Researcher: The surface this nanobody covers is mostly strands, with some loop and helix, on a head-tail adaptor protein from Salinibacter ruber. Both chains are numbered sequentially, without an antibody scheme.

Target: MRLDERVTKLEKSVQTNQYGEKQVTYSESETVFAQVTRGTPSESRTAGREEETTSLTVVMRTSAAEGVTREDRLRWQGDDLEVQGRISNPDRSGFVTLETTRVR

Starting binder: QVQLQESGGGLVQAGGSLRLSCAASGSTSNIVDYGWYRQAPGKQRELVAHSLIGRSPKYADSVKGRFTISRDNAKNTVYLQMNSLKPEDTAVYYCNALKERTSDGYYSYWGQGTQVTVSS

This is the structural model for those sequences.
Amino acid sequence: MRLDERVTKLEKSVQTNQYGEKQVTYSESETVFAQVTRGTPSESRTAGREEETTSLTVVMRTSAAEGVTREDRLRWQGDDLEVQGRISNPDRSGFVTLETTRVR
Amino acid sequence: QVQLQESGGGLVQAGGSLRLSCAASGSTSNIVDYGWYRQAPGKQRELVAHSLIGRSPKYADSVKGRFTISRDNAKNTVYLQMNSLKPEDTAVYYCNALKERTSDGYYSYWGQGTQVTVSS
Repeated sequence: MRLDERVTKLEKSVQTNQYGEKQVTYSESETVFAQVTRGTPSESRTAGREEETTSLTVVMRTSAAEGVTREDRLRWQGDDLEVQGRISNPDRSGFVTLETTRVR
Repeated sequence: QVQLQESGGGLVQAGGSLRLSCAASGSTSNIVDYGWYRQAPGKQRELVAHSLIGRSPKYADSVKGRFTISRDNAKNTVYLQMNSLKPEDTAVYYCNALKERTSDGYYSYWGQGTQVTVSS
């Protein structure tokens, strides 16, 4: 396992504007090392739909993934990734797999 | 605790080359990675290249084959050689260092940035 990609965790901030609307912003916090691989291109391939969103698998050490849950965001190479799932594999203890989709 | 100073930015014609330098000073002994980021107007800052100790350098797809990161450990300096420059490489380029803090935790230090402008 080579954890040689920089991945930055984002912290969510929610504020209510003068109209009562929630406004969400994200700021960079901690950078960790991870393995980033593309999901299969066919997983989202259906013509003309949001499936152009690329799925990315992000693997990092358990300590690096502390506090990362669904709907949290990461930044990789200038792209924001939204965490869709978190998998702890018993055969690879000490590592966490995050299933993500590119938001931008 | 770590200070980073970029230099080497400027105006260059498309197809040209520039070499950026980033001199590190202060408590540099536990720096494990140097990286170059860039930010164009209206865009998020993006990682361009980084040089993790003990590993081959990694590059963003948009710069592979054109940019080369290297280190001079005696001078605590990291370089970015940028060849075959394109107008889309126009950005402020930032040096970043990651210094070991804890298991898988790091302190992050940024330089002030240096402007690179590539004219068509």

Modeller: The structures are computed, and every change in binding is a prediction, not a measurement. The starting binder is our first template.

Researcher: What about D33Q+N96D+Y106F? Binder D33 forms a salt bridge with target R6, and N96 hydrogen-bonds to it. D33 and Y106 both lie against target F33.

Modeller: That scores far below the template, with no reliable placement on the target. Rearranging the charges around R6 may be costly, but the mutations cannot be separated.

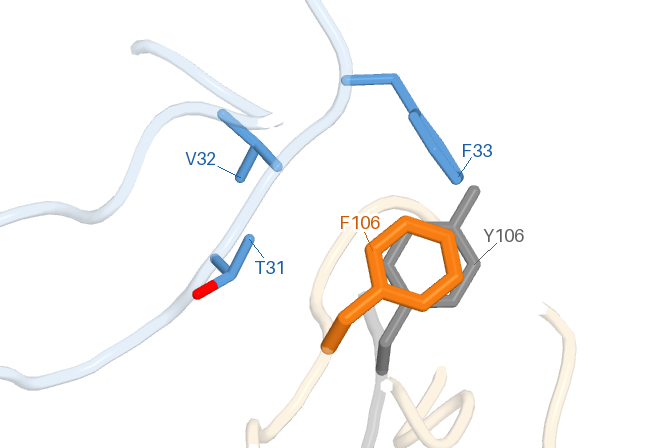
Y106F near target T31, V32 and F33, with the old side chain gray, the new one orange and the target blue. Only one of the repeated predictions is pictured each time, with dashes for its possible hydrogen bonds; only those that persist from model to model count as bonds in the text.

Researcher: And L52F+D104T+Y106V? In CDR2, L52 contacts target D4 and F33. In CDR3, D104 pairs with target R61 and hydrogen-bonds to S63, while Y106 meets F33.

Modeller: The combination is computed to be very unfavorable, and its position is uncertain. Threonine cannot keep the salt bridge, and valine may not reach F33.

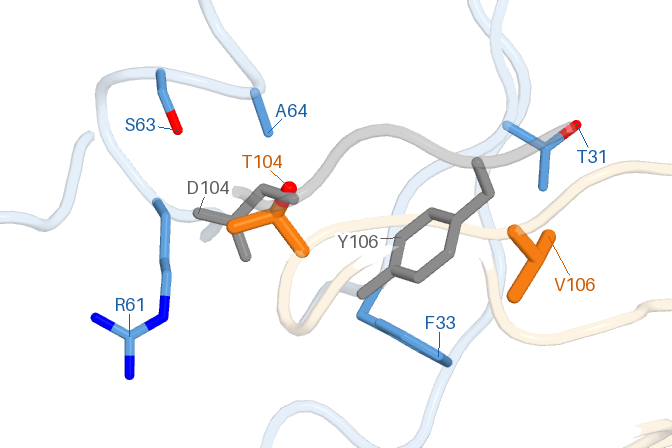
D104T and Y106V with target T31, F33, R61, S63 and A64.

Researcher: K58Y+Y59T+L98W? K58 pairs with target D4 and E5, Y59 grazes Q77, and CDR3's L98 rests against R6, T31 and F33.

Modeller: It falls far below the template, without a dependable pose. Losing the charge facing two acids could hurt, as could tryptophan's bulk.

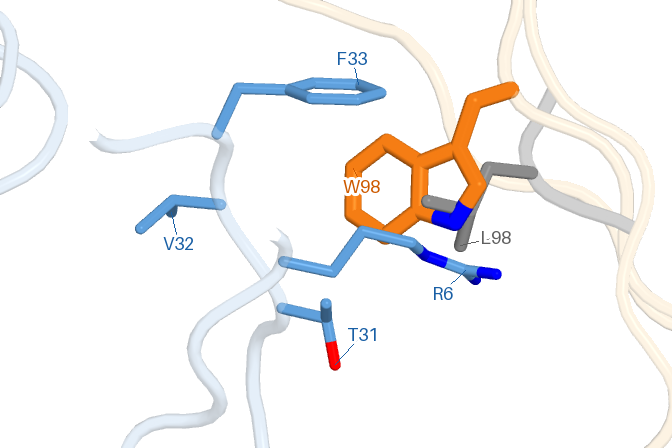
L98W beside target R6, T31, V32 and F33.

Researcher: How does D33G+S103N+Y106L fare? D33 holds target R6, S103 brushes S63, and Y106 leans on F33.

Modeller: It scores much lower, and the docking is unresolved. Glycine removes the acid and leucine the ring, so both R6 and F33 may lose support.

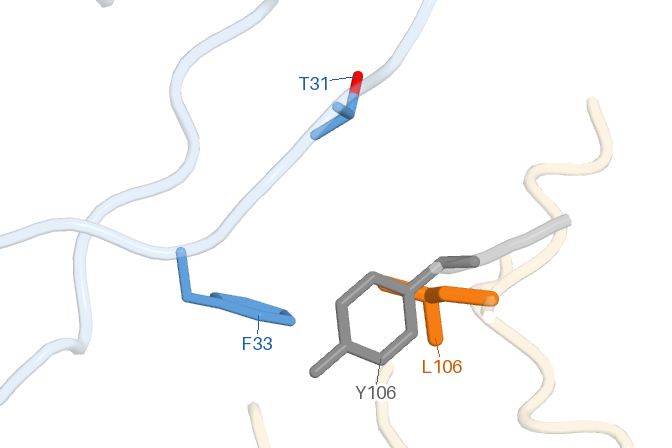
Y106L, overlaid on the template's pose, with target T31 and F33.

Researcher: Take L52K+Y59L+L98R. Both original leucines touch target F33, and Y59 skims Q77.

Modeller: This is computed to be strongly unfavorable, with no trustworthy complex. Positive charges probably suit a phenyl ring poorly, and arginine at 98 might repel target R6.

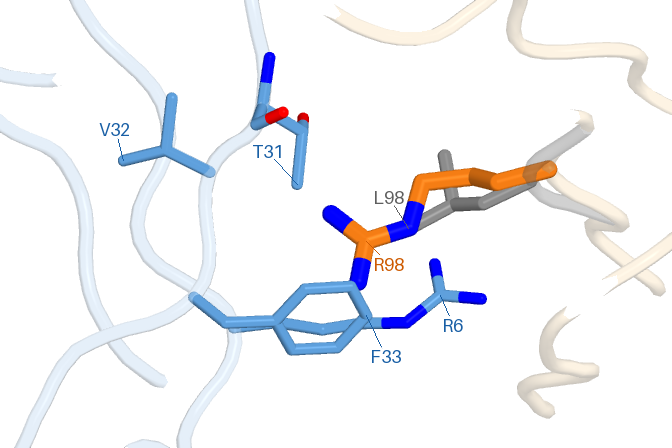
L98R, overlaid on the template's pose, with target R6, T31, V32 and F33.

Researcher: What of H50Y+L98Q+S103N? H50 hydrogen-bonds to the backbone of target D4 and, like L98, lies against R6. S103 only just reaches S63.

Modeller: The design scores far below the template and finds no clear placement. Tyrosine may disrupt the backbone bond, and glutamine makes a nonpolar contact polar.

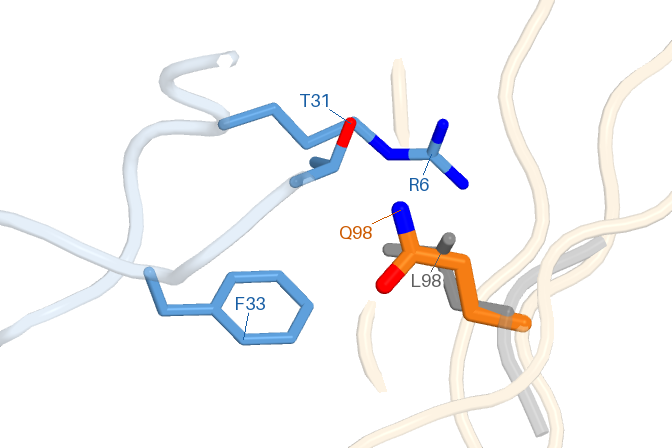
L98Q, overlaid on the template's pose, with target R6, T31 and F33.

Researcher: Y34F+R55K+R101E? Y34 grazes target R6, R55 sits near the similarly charged R2, and R101 forms a salt bridge with E30.

Modeller: Those mutations are computed to be highly unfavorable together, leaving the pose in doubt. Placing an acid opposite E30 is a plausible cause.

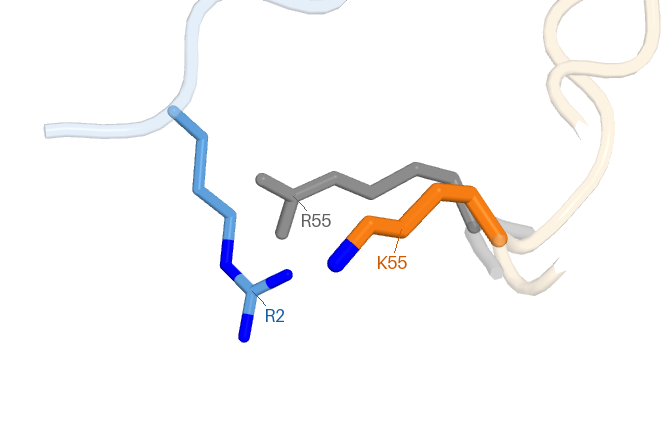
R55K, overlaid on the template's pose, with target R2.

Researcher: And D33T+Y34F+R55S? CDR1's D33 and Y34 are at target R6, and R55 is by R2.

Modeller: It scores far lower, with no credible binding geometry. Serine removes a like charge, but that may not offset losing the salt bridge to R6.

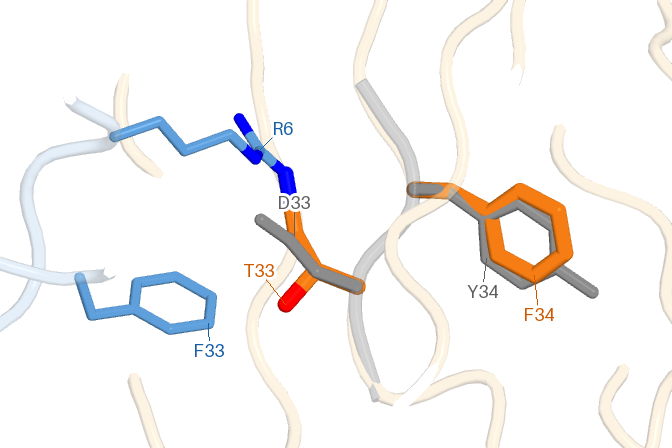
D33T and Y34F beside target R6 and F33.

Researcher: What does L98I do alone? The leucine touches target R6, T31 and F33.

Modeller: That single mutation scores far below the template, and the binder cannot be placed with confidence. Isoleucine is equally large and nonpolar but branches nearer the backbone, which suggests that shape matters here.

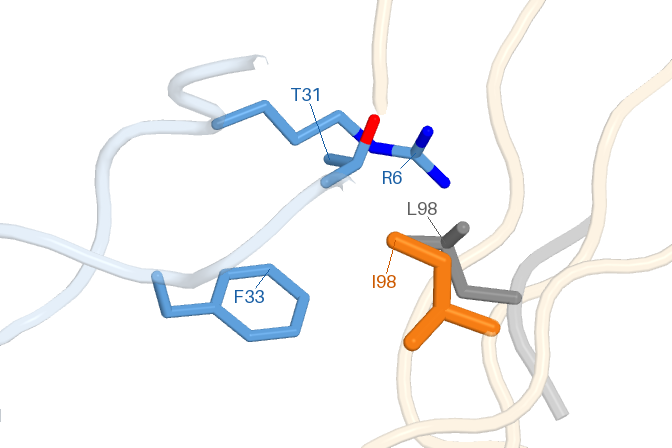
L98I among target R6, T31 and F33.

Researcher: What does L52M do alone? This leucine touches target D4 and F33.

Modeller: It is computed to be favorable and becomes the template. Methionine meets the same residues, so the contacts do not explain the gain. Its flexible, unbranched chain may simply fit better.

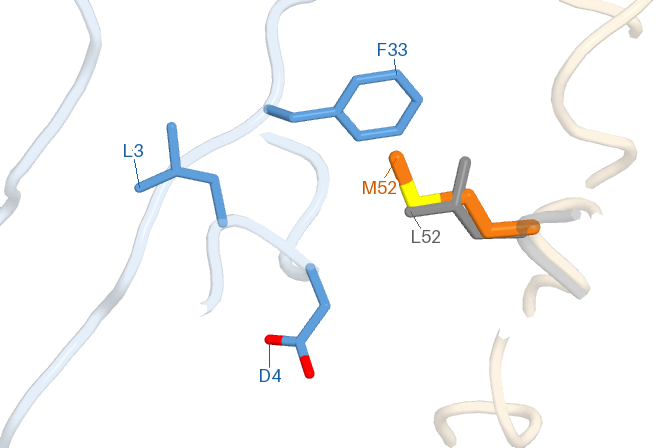
L52M near target L3, D4 and F33.

Researcher: With M52 in place, R55K+L98A+Y106W? R55 neighbors target R2, L98 now touches R6 and F33, and Y106 touches F33.

Modeller: The result scores far below the new template, with no settled pose. Alanine may leave a gap that the larger ring at 106 cannot fill.

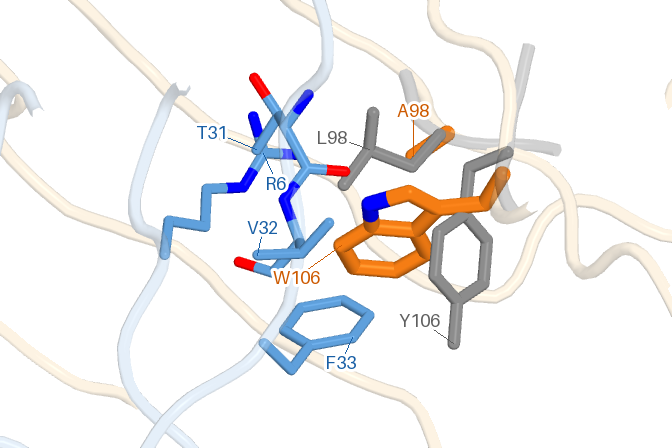
Y106W and L98A, overlaid on the template's pose, with target R6, T31, V32 and F33.

Researcher: D33L+Y59F+Y106W? D33 pairs with target R6, Y59 brushes Q77, and Y106 rests on F33.

Modeller: It is computed to be very unfavorable, and the placement is unreliable. Leucine offers R6 no countercharge, though the other mutations could also contribute.

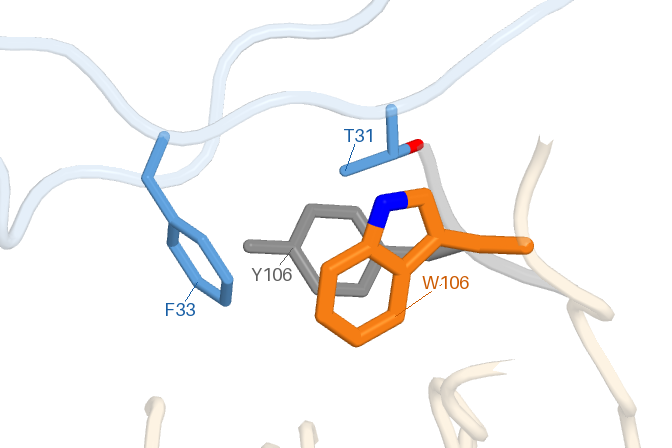
Y106W, overlaid on the template's pose, with target T31 and F33.

Researcher: How about D33E+Y34W+G105P? D33 is bridged to target R6, which Y34 grazes, and G105 skims E30.

Modeller: Despite retaining the charge, it scores far below the template and has no clear pose. The longer acid, the bulkier ring or proline's rigid backbone could be responsible.

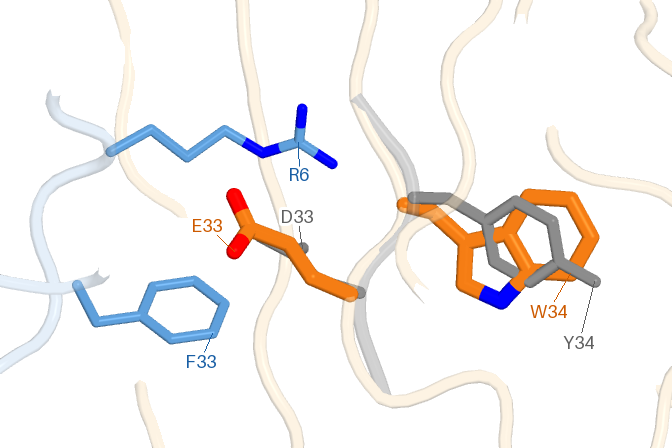
D33E and Y34W, overlaid on the template's pose, with target R6 and F33.

Researcher: L98F by itself, replacing the leucine against target R6 and F33?

Modeller: Phenylalanine is computed to be strongly unfavorable, with the docking left uncertain. As with isoleucine, being nonpolar seems insufficient without leucine's shape.

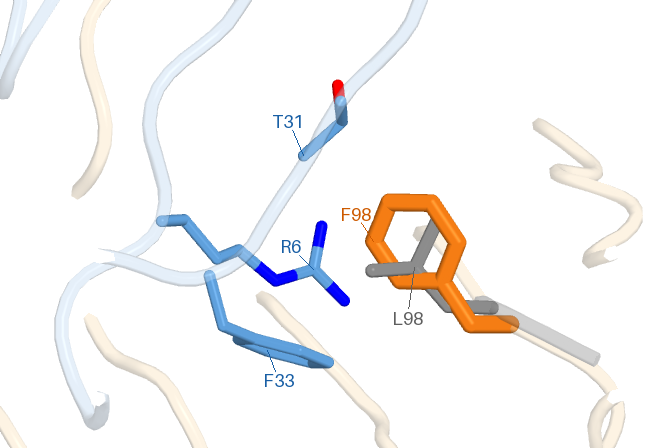
L98F, overlaid on the template's pose, with target R6, T31 and F33.

Researcher: R55Y+S103E+G105V? R55 faces target R2, S103 now has no lasting contact, and G105 hardly reaches E30.

Modeller: This scores far above the template and replaces it. Y55 lies against R2 and D4, V105 against E30, and E103 brushes S63. Binder D104 gains contact with A64, and Y106 meets T31, adding a hydrogen bond between their backbones. Binder R45 loses its salt bridge to E28, and Y37 and L47 stop pressing against R6. Relieved repulsion and a better seated CDR3 may explain the gain, but no mutation can be credited alone.

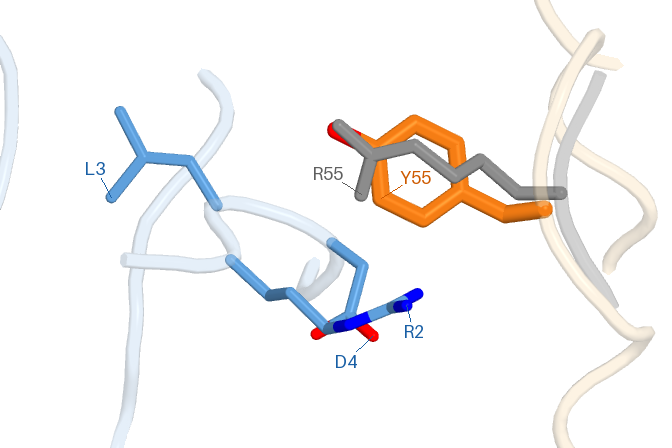
R55Y beside target R2, L3 and D4.

Researcher: On that template, N30G+R101K+Y107K? R101 pairs with target E30, while N30 and Y107 make no persistent contact.

Modeller: The set is computed to be favorable and is carried forward. K101 keeps the salt bridge and also lies against E30, while G30 and K107 make no lasting contact. Binder L47 regains R6, and Y55 loses R2. Lysine's fit may help, though indirect effects of the other mutations are possible.

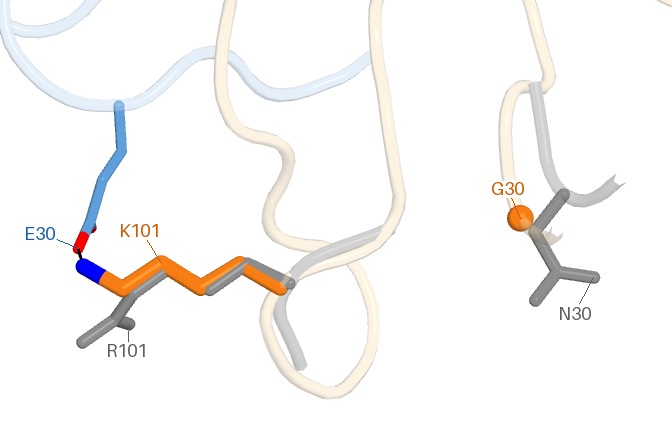
R101K and N30G with target E30.

Researcher: Which design is best overall?

Modeller: That last one, carrying N30G+L52M+R55Y+R101K+S103E+G105V+Y107K. It scores far above the start, with a confidently predicted interface.

Final binder: QVQLQESGGGLVQAGGSLRLSCAASGSTSGIVDYGWYRQAPGKQRELVAHSMIGYSPKYADSVKGRFTISRDNAKNTVYLQMNSLKPEDTAVYYCNALKEKTEDVYKSYWGQGTQVTVSS

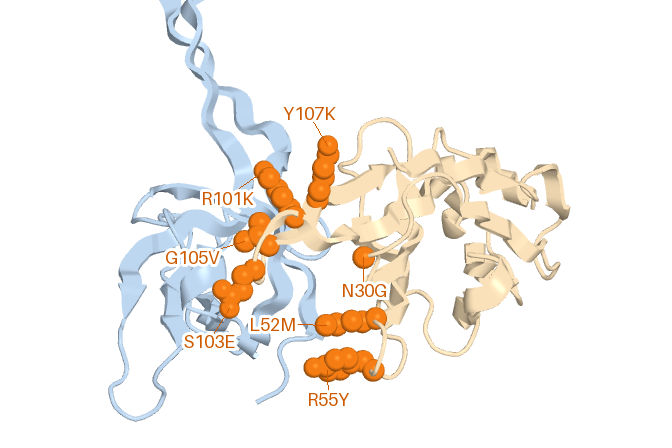
The final complex, with the target pale blue, the binder pale orange and the mutated side chains as orange spheres.

Researcher: So what does this target want?

Modeller: The predictions favor surrounding target R6 with an acid at binder 33, hydrogen bonds from Y37 and N96, and close contact from L47, H50 and L98. Target F33 suits nonpolar neighbors: V32, M52, L98 and the ring of Y106. Lysines at 58 and 101 complement the target's acids, D4 and E5 for the former and E30 for the latter. Hydrogen bonds extend the interface, from Q44 to target R75, G78 and D80, from H50 to D4, from D104 to S63, and from Y106 to T31. Y55 and V105 add contact, though they are favored only as part of a group.

The clearest thing to avoid is reshaping L98, where isoleucine and phenylalanine each score far lower alone. Replacing D33 or Y106, or putting an acid opposite E30, also looks unfavorable, but that evidence comes only from combined mutations.